# Side-chain swaps in a minibinder against a bacterial PhnB-like domain-containing protein

Target, a bacterial PhnB-like domain-containing protein (possibly a single domain of it): MQAITPFLWLDGRVREAAELYARVVPRSRIVEIPHGDGPAPSATVEVDGLRLILFDGGPAHPQTPAFSLSVPVETQEELDRIWDALVADGGAPGRCGWLTDPFGVSWQIVPTILAALLGDPDAGRRDRAVRAMLDMGRLDVDALRRAADGATPAP

Starting minibinder, 87 residues: GLTSEERIEFFISYLLLIMESYGIEKDFSDLGDSEEALKDYLSKIVGKLMKKSNSQNASLSARTLMYLYANLNEADSAEVRKRLKAQ

Predicted structure:
Amino acid sequence: MQAITPFLWLDGRVREAAELYARVVPRSRIVEIPHGDGPAPSATVEVDGLRLILFDGGPAHPQTPAFSLSVPVETQEELDRIWDALVADGGAPGRCGWLTDPFGVSWQIVPTILAALLGDPDAGRRDRAVRAMLDMGRLDVDALRRAADGATPAP
Amino acid sequence: GLTSEERIEFFISYLLLIMESYGIEKDFSDLGDSEEALKDYLSKIVGKLMKKSNSQNASLSARTLMYLYANLNEADSAEVRKRLKAQ
Repeated sequence: MQAITPFLWLDGRVREAAELYARVVPRSRIVEIPHGDGPAPSATVEVDGLRLILFDGGPAHPQTPAFSLSVPVETQEELDRIWDALVADGGAPGRCGWLTDPFGVSWQIVPTILAALLGDPDAGRRDRAVRAMLDMGRLDVDALRRAADGATPAP
Repeated sequence: GLTSEERIEFFISYLLLIMESYGIEKDFSDLGDSEEALKDYLSKIVGKLMKKSNSQNASLSARTLMYLYANLNEADSAEVRKRLKAQ
């Protein structure tokens, strides 16, 4: 192997994690996993061109938000699909676009327009978008746009 | 998870680091006393940060600061306000 590859310590459930990521993350696939339906000691997945090794190291090193996968998404529909799938069945929503998946792995599901909203040349629109985001878990682009547009009285 | 003290100290340290790194004046005179005061102040700091730099790193710094704020509870926020005003 010639490339640096993130190596994720999981507490069992490697096959489940590989299958979830391959189903949910855009442009992803299982690259390698042992045959059969039983427990897998390891798997390699590709998620949007990034290879990850998942391995069952047992409970000694739980995942923390110290590492996260940031997923840029173009549409609210895609954001919602990924978010809902990753928080389901033992995952948990976090704040400001963060979540923890059922295996303890942290993710950020981020609309590609977010940087433009936070960097809007109009200070009022920037401030309102920031304040709206501070109240969100799952990010809602239409709500952010409405906040940016809607709090200032018409001139 | 983190203790209350760890959340408070890390938030303050990260805020001050961003302000130093991006040349934002450390002036807490307009930080109010209300439950919303820290949120209001943070919104202004994020605005100043994004005005001074629209780089990917500045945007990520802003998002990180917002995330750290969102994980403070009300008691944490009150203590943050108290310590910042004592600067």

The site centred on a largely helical stretch of the target, where Leu114, Ala115, Leu118, Val130, Met133 and Leu134 offered a hydrophobic surface next to the charged Asp127, Arg131 and Asp135. The target's strands added Arg95, Trp98, Gln108 and Val110. The binder met this surface with helices 2 and 3.

All structures here were computer models, and every effect on binding was predicted from them rather than measured. Each mutant was compared with the baseline, meaning the best design up to that point.

## 1. Ala70→Leu

This swap was predicted to be damaging. In binder helix 3, Ala70 rested against target Arg95 and hydrogen-bonded to it through the backbone. With leucine, the complex could not be modelled reliably, so a lack of room for the larger side chain is only an inference.

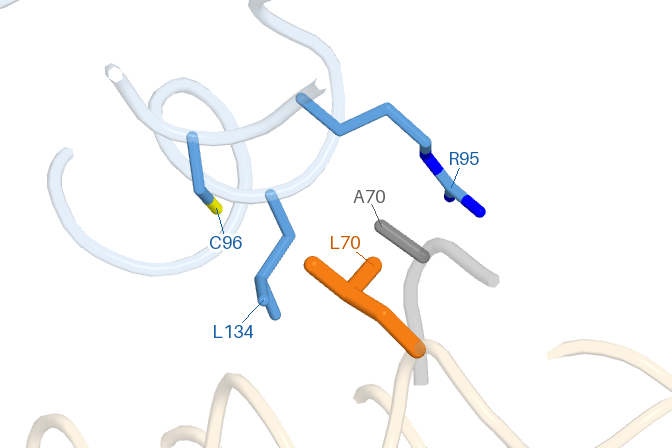
Ala70→Leu, with the old side chain in gray, the new one in orange, and target Arg95, Cys96 and Leu134 in blue. Each close-up shows one of several predicted models, with close polar atoms joined by dashes; only those that persist from model to model count as bonds in the text.

## 2. Arg63→Pro

Proline was predicted to be tolerated, and the baseline stayed. Arg63 in helix 3 hydrogen-bonded to target Gln108 and lay against Val110 and Leu114. Proline touched target Leu118 instead, while binder Ser43 lost a hydrogen bond to target Asp127. The contacts do not explain why these losses, and a residue that usually disrupts helices, made so little difference.

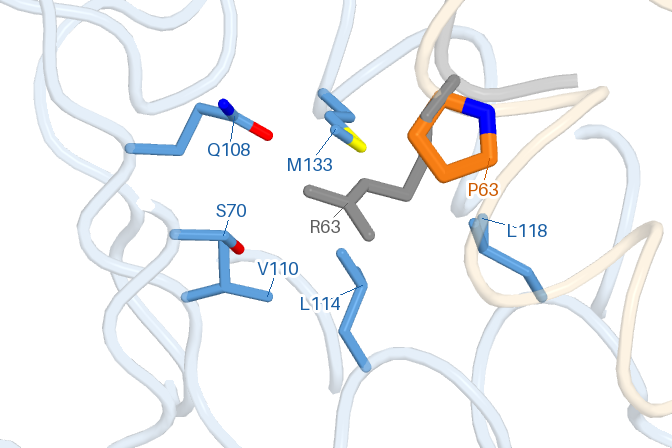
Arg63→Pro among target residues including Gln108, Val110, Leu114 and Leu118.

## 3. Gly47→Trp

The prediction for this helix 2 mutant was damaging. Gly47 only grazed target Arg126, and the tryptophan version gave no trustworthy binding arrangement. A glycine near an interface can look like an empty pocket, but this spot may have been too tight for an indole ring.

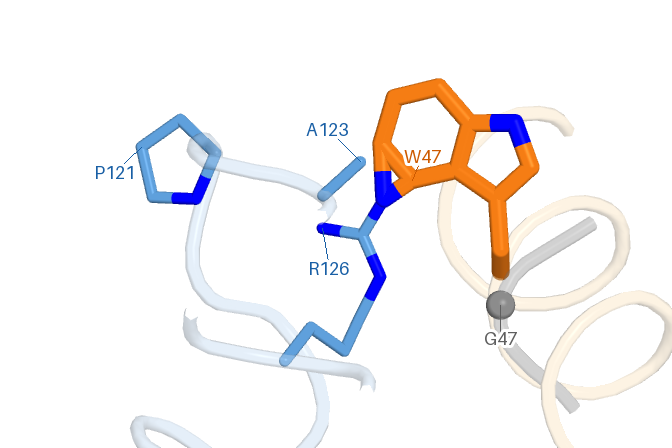
Gly47→Trp beside target Pro121, Ala123 and Arg126.

## 4. Ser59→Ile

Predicted to be advantageous, this swap entered the baseline. Ser59 in helix 3 had hardly reached target Ala115, whereas isoleucine settled against it, and binder Met50 gained contact with target Arg126. A nonpolar side chain probably suited the alanine's methyl group better than a hydroxyl did.

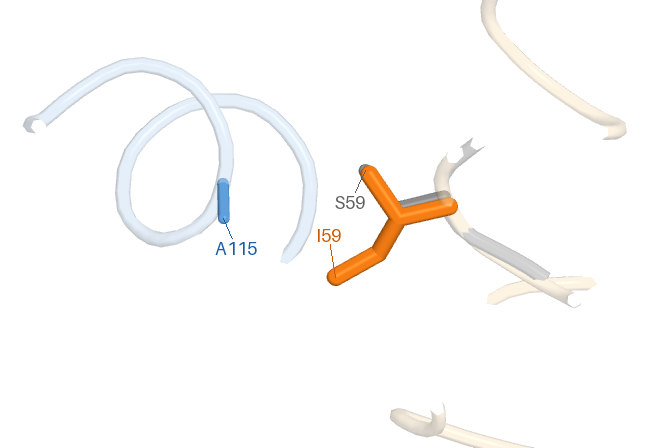
Ser59→Ile next to target Ala115.

## 5. Lys39→Tyr

Tyrosine at this helix 2 position was predicted to be damaging. Lys39 lay along target Arg131 and Leu134 and formed a salt bridge with Asp135. Tyrosine kept the packing and hydrogen-bonded to the backbone of target Arg131, but that apparently did not make up for losing a flexible, charge-paired side chain.

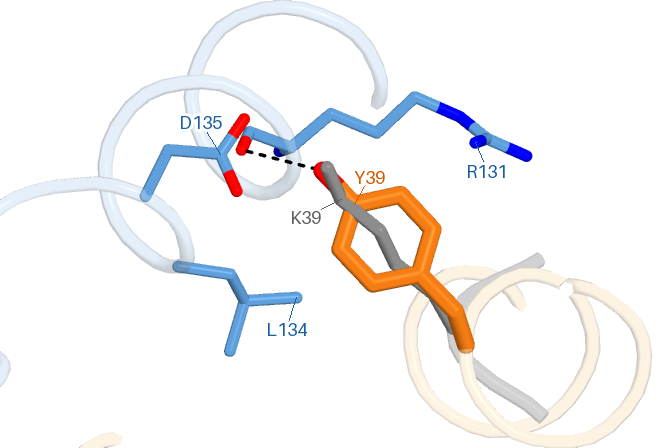
Lys39→Tyr with target Arg131, Leu134 and Asp135.

## 6. Ile59→Val

Trimming isoleucine to valine was predicted to be tolerated, with no gain, so Ile59 remained. Both side chains contacted target Ala115, which suggests that a branched, nonpolar residue was enough here and the extra carbon mattered little.

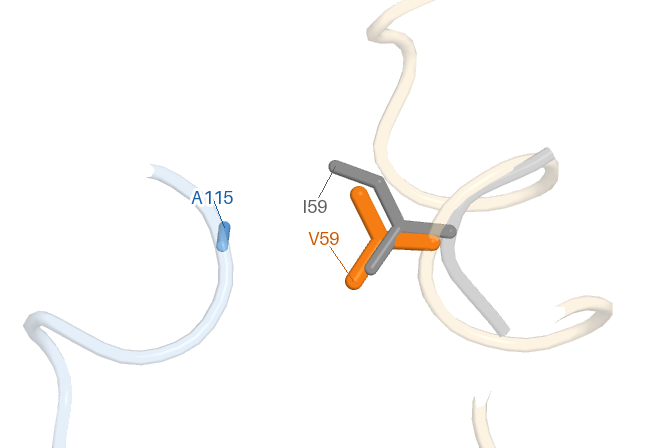
Ile59→Val beside target Ala115.

## 7. Ala70→Trp

This mutant was predicted to be damaging. Alanine had sat against target Arg95, whereas tryptophan, like leucine earlier, left no dependable model of the complex. There were no new contacts to interpret, although both results were consistent with limited space.

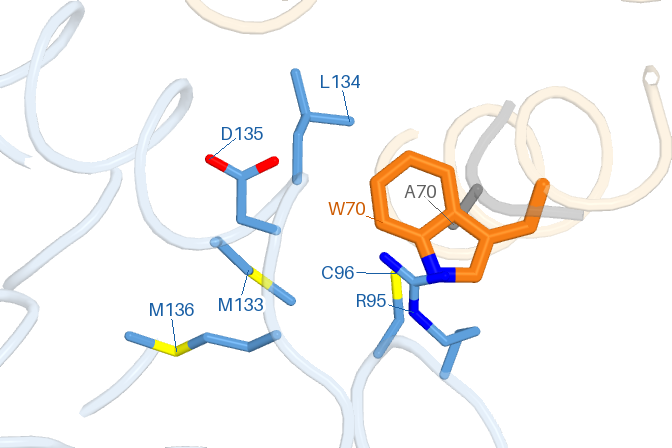
Ala70→Trp among target residues including Arg95, Cys96, Met133 and Leu134.

## 8. Ser43→Val

Valine was predicted to be strongly advantageous and joined Ile59 in the baseline. Ser43 in helix 2 had hydrogen-bonded to target Asp127. Valine instead packed against target Asp127 and Arg131, while binder Lys39 stopped packing against that arginine.

Charged residues also have methylene groups that a nonpolar neighbour can cover. Covering them may have been worth more than a hydrogen bond that had to compete with water.

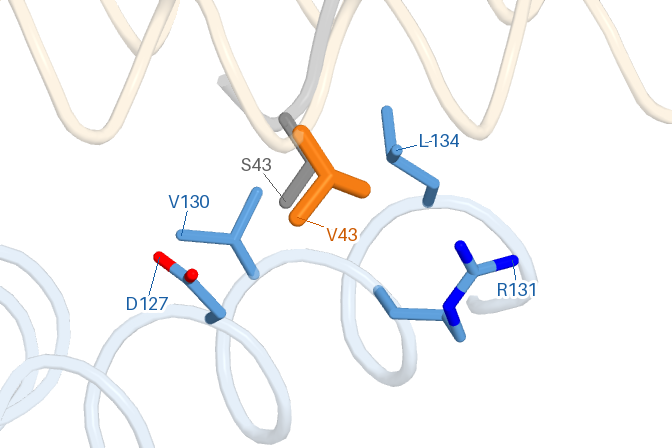
Ser43→Val with target Asp127, Val130, Arg131 and Leu134.

## 9. Leu42→His

The swap came out as damaging in the prediction. From helix 2, both leucine and histidine touched target Leu134, and the mutant even added contact between binder Met66 and target Leu118. The likely problem was chemistry, since a polar imidazole is a poorer partner for leucine than another aliphatic side chain.

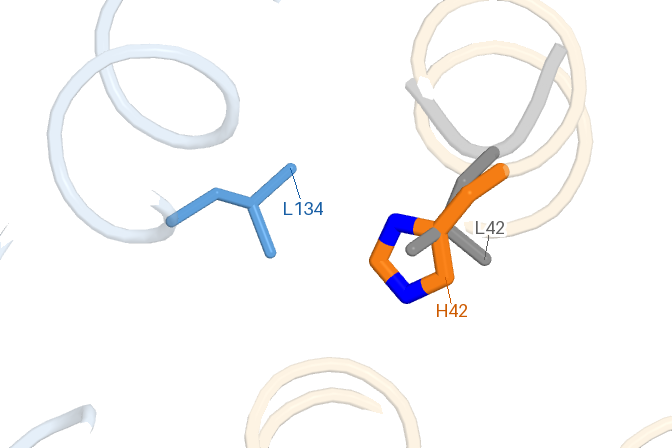
Leu42→His next to target Leu134.

## 10. Met66→Leu

Although chemically conservative, this swap was predicted to be severely damaging. Met66 reached from helix 3 to target Val130, Met133 and Leu134, while leucine missed Met133. Binder Leu42 also lost target Leu134, though binder Met50 gained target Gly119. Methionine's longer, unbranched chain probably fitted this hydrophobic patch in a way leucine could not.

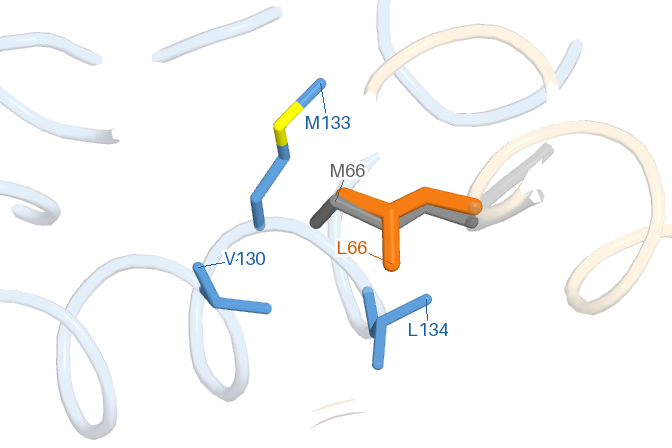
Met66→Leu with target Val130, Met133 and Leu134.

## 11. Asp30→Glu

This change was predicted to be neutral and was not kept. Position 30 lay in a binder loop, where neither residue made lasting contact with the target. Lengthening the side chain while keeping its charge presumably left the interface undisturbed.

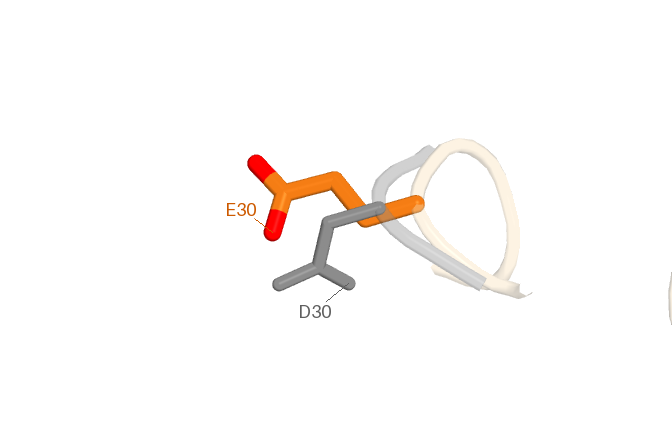
Asp30→Glu, with no target residue near enough to draw.

## 12. Ala70→Thr

Threonine was predicted to be damaging. In this baseline, Ala70 simply rested on target Arg95. Threonine kept that contact and added a backbone hydrogen bond to it, so the contacts alone do not explain the result. Taken with leucine and tryptophan, it suggests a preference for a very small residue, and threonine's lower helix propensity may also have contributed.

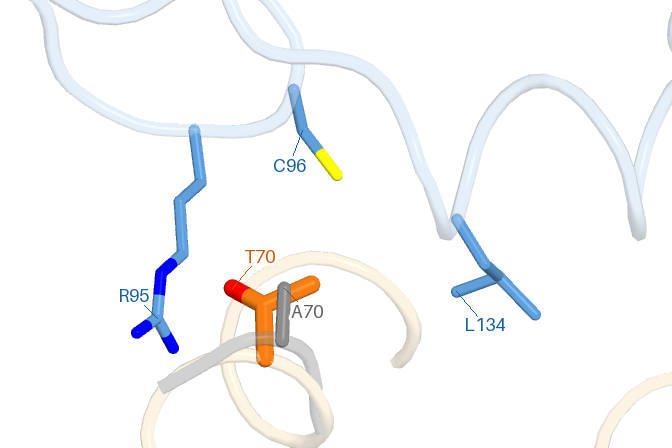
Ala70→Thr beside target Arg95, Cys96 and Leu134.

## 13. Lys39→Glu

Reversing the charge was predicted to be tolerated, and lysine stayed. Lys39 paired with target Asp135 while sitting near the like-charged Arg131. Glutamate did the opposite, pairing with target Arg131 while sitting near Asp135. Both touched target Leu134, although the mutant lost contact between binder Val46 and target Val130. With attraction and repulsion on offer for either charge, the trade seems to have been even.

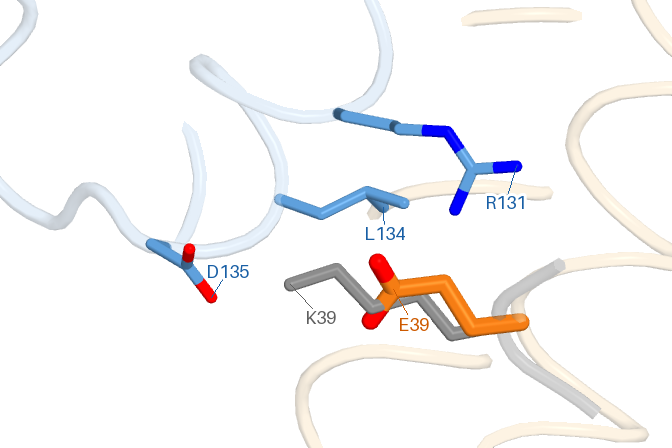
Lys39→Glu with target Arg131, Leu134 and Asp135.

## 14. Lys39→Tyr

On the baseline that now carried Val43, this swap was predicted to be severely damaging. Tyrosine again gave up the salt bridge to target Asp135, lying against Arg131 and Leu134 and hydrogen-bonding to the Arg131 backbone. This time binder Arg63 also lost target Leu118, and binder Tyr69 lost target Leu134. Those wider losses may account for the larger penalty.

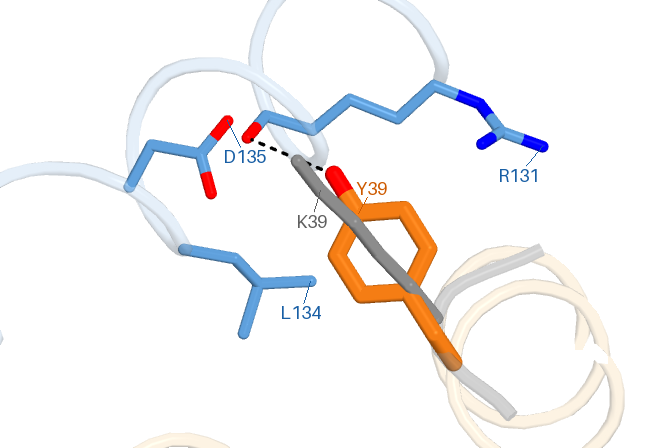
Lys39→Tyr beside target Arg131, Leu134 and Asp135.

## 15. Phe10→Glu

This helix 1 mutant was predicted to be highly advantageous and became the baseline. Neither phenylalanine nor glutamate touched the target consistently, but binder Asn54, in a loop, gained a hydrogen bond to the backbone of target Gly119. The effect may have been indirect, through a shift in the binder's own structure, and the contacts leave its size unexplained.

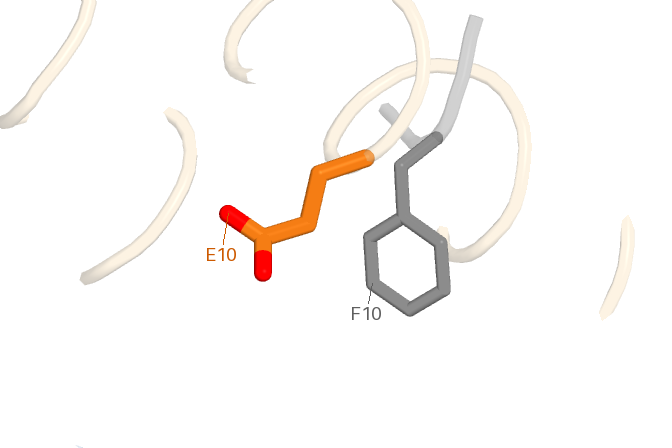
Phe10→Glu, with no target residue close enough to show.

## 16. Tyr67→Glu

A strongly damaging effect was predicted here. Tyr67 in helix 3 lay against target Arg95 and Trp98. Glutamate still touched Trp98 and hydrogen-bonded to it, but no longer reached Arg95. Elsewhere, binder Asn54, Ile59 and Arg63 lost their respective contacts with target Gly119, Leu118 and Leu114. The broad aromatic ring probably helped seat helix 3, which a carboxylate could not do.

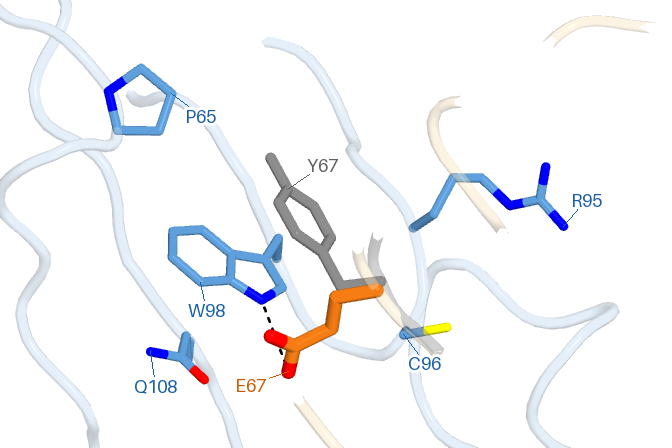
Tyr67→Glu among target residues including Arg95, Trp98 and Gln108.

## 17. Leu42→Trp

Tryptophan was predicted to be very damaging. Leucine had nestled against target Leu134, whereas the larger ring made no sustained target contact, and the hydrogen bond from binder Asn54 to target Gly119 disappeared. Together with the histidine mutant, this suggests that the position needed leucine's shape as well as its hydrophobicity.

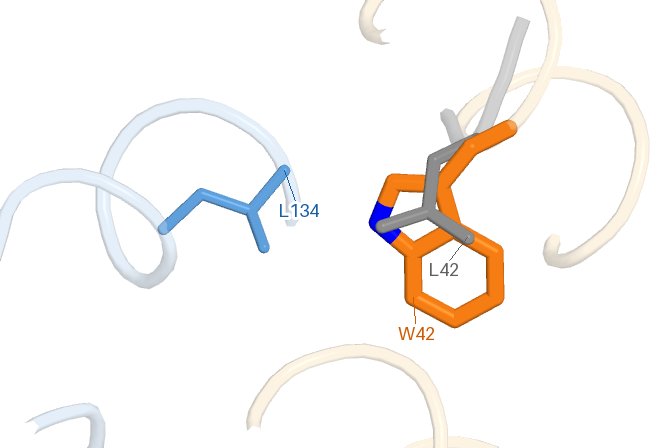
Leu42→Trp shown with target Leu134.

## 18. Tyr69→Leu

This helix 3 swap was predicted to be tolerated and was not carried forward. Leucine contacted target Leu134, as tyrosine had. Binder Glu36 gained a salt bridge to target Arg131, binder Lys39 packed against that arginine, and binder Met66 reached target Leu118. In return, binder Leu42 lost target Leu134, and binder Asn54 lost its bond to target Gly119. The gains and losses apparently balanced.

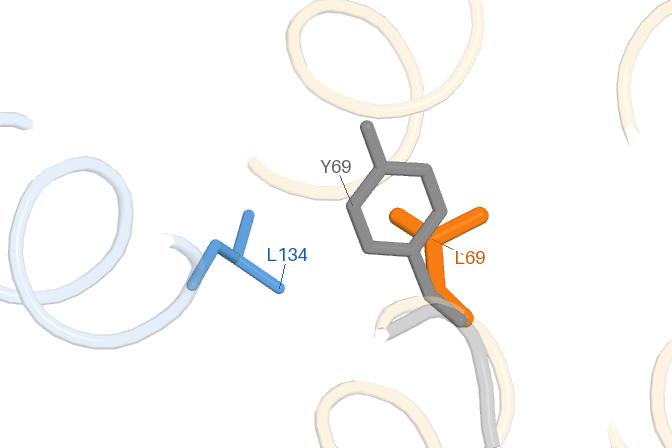
Tyr69→Leu next to target Leu134.

## The resulting design

The best design in the series carried Phe10→Glu, Ser43→Val and Ile at position 59 from the Ser59→Ile swap. It was predicted to bind far better than the start, and its interface was modelled with confidence.

Final sequence: GLTSEERIEEFISYLLLIMESYGIEKDFSDLGDSEEALKDYLVKIVGKLMKKSNSQNAILSARTLMYLYANLNEADSAEVRKRLKAQ

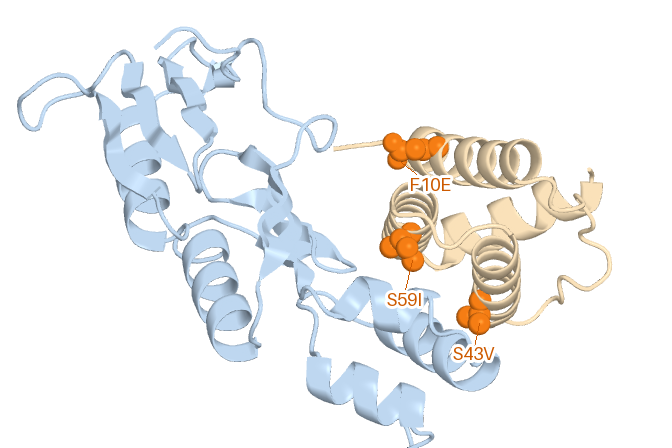
The whole final complex, with the target in pale blue, the binder in pale orange, and side chains that differ from the start as orange spheres.

## What this target wants from a binder

The predictions favored well-fitted nonpolar side chains over the target's helical patch. Binder Met66 spanned target Val130, Met133 and Leu134, supported by binder Leu42, Val46 and Tyr69, with leucine also acceptable at 69. They also favored valine over serine at binder position 43, against target Asp127 and Arg131, and isoleucine or valine at 59, against target Ala115.

Toward the strands, the preferred binder residues were an aromatic Tyr67 on target Arg95 and Trp98, and a small Ala70. Binder position 39, near target Arg131 and Asp135, accepted a flexible side chain of either charge. Binder Arg63 proved replaceable despite its contacts, while Glu10 was favored without any steady contact of its own.

The predictions argued against enlarging binder Ala70, placing tryptophan at 47, putting rings at 39 or 42, and exchanging Met66 for leucine or Tyr67 for glutamate. Tyr39, Glu67 and Thr70 each gave the binder a new hydrogen bond yet fared worse, so the models appeared to favor a good fit over an added polar contact.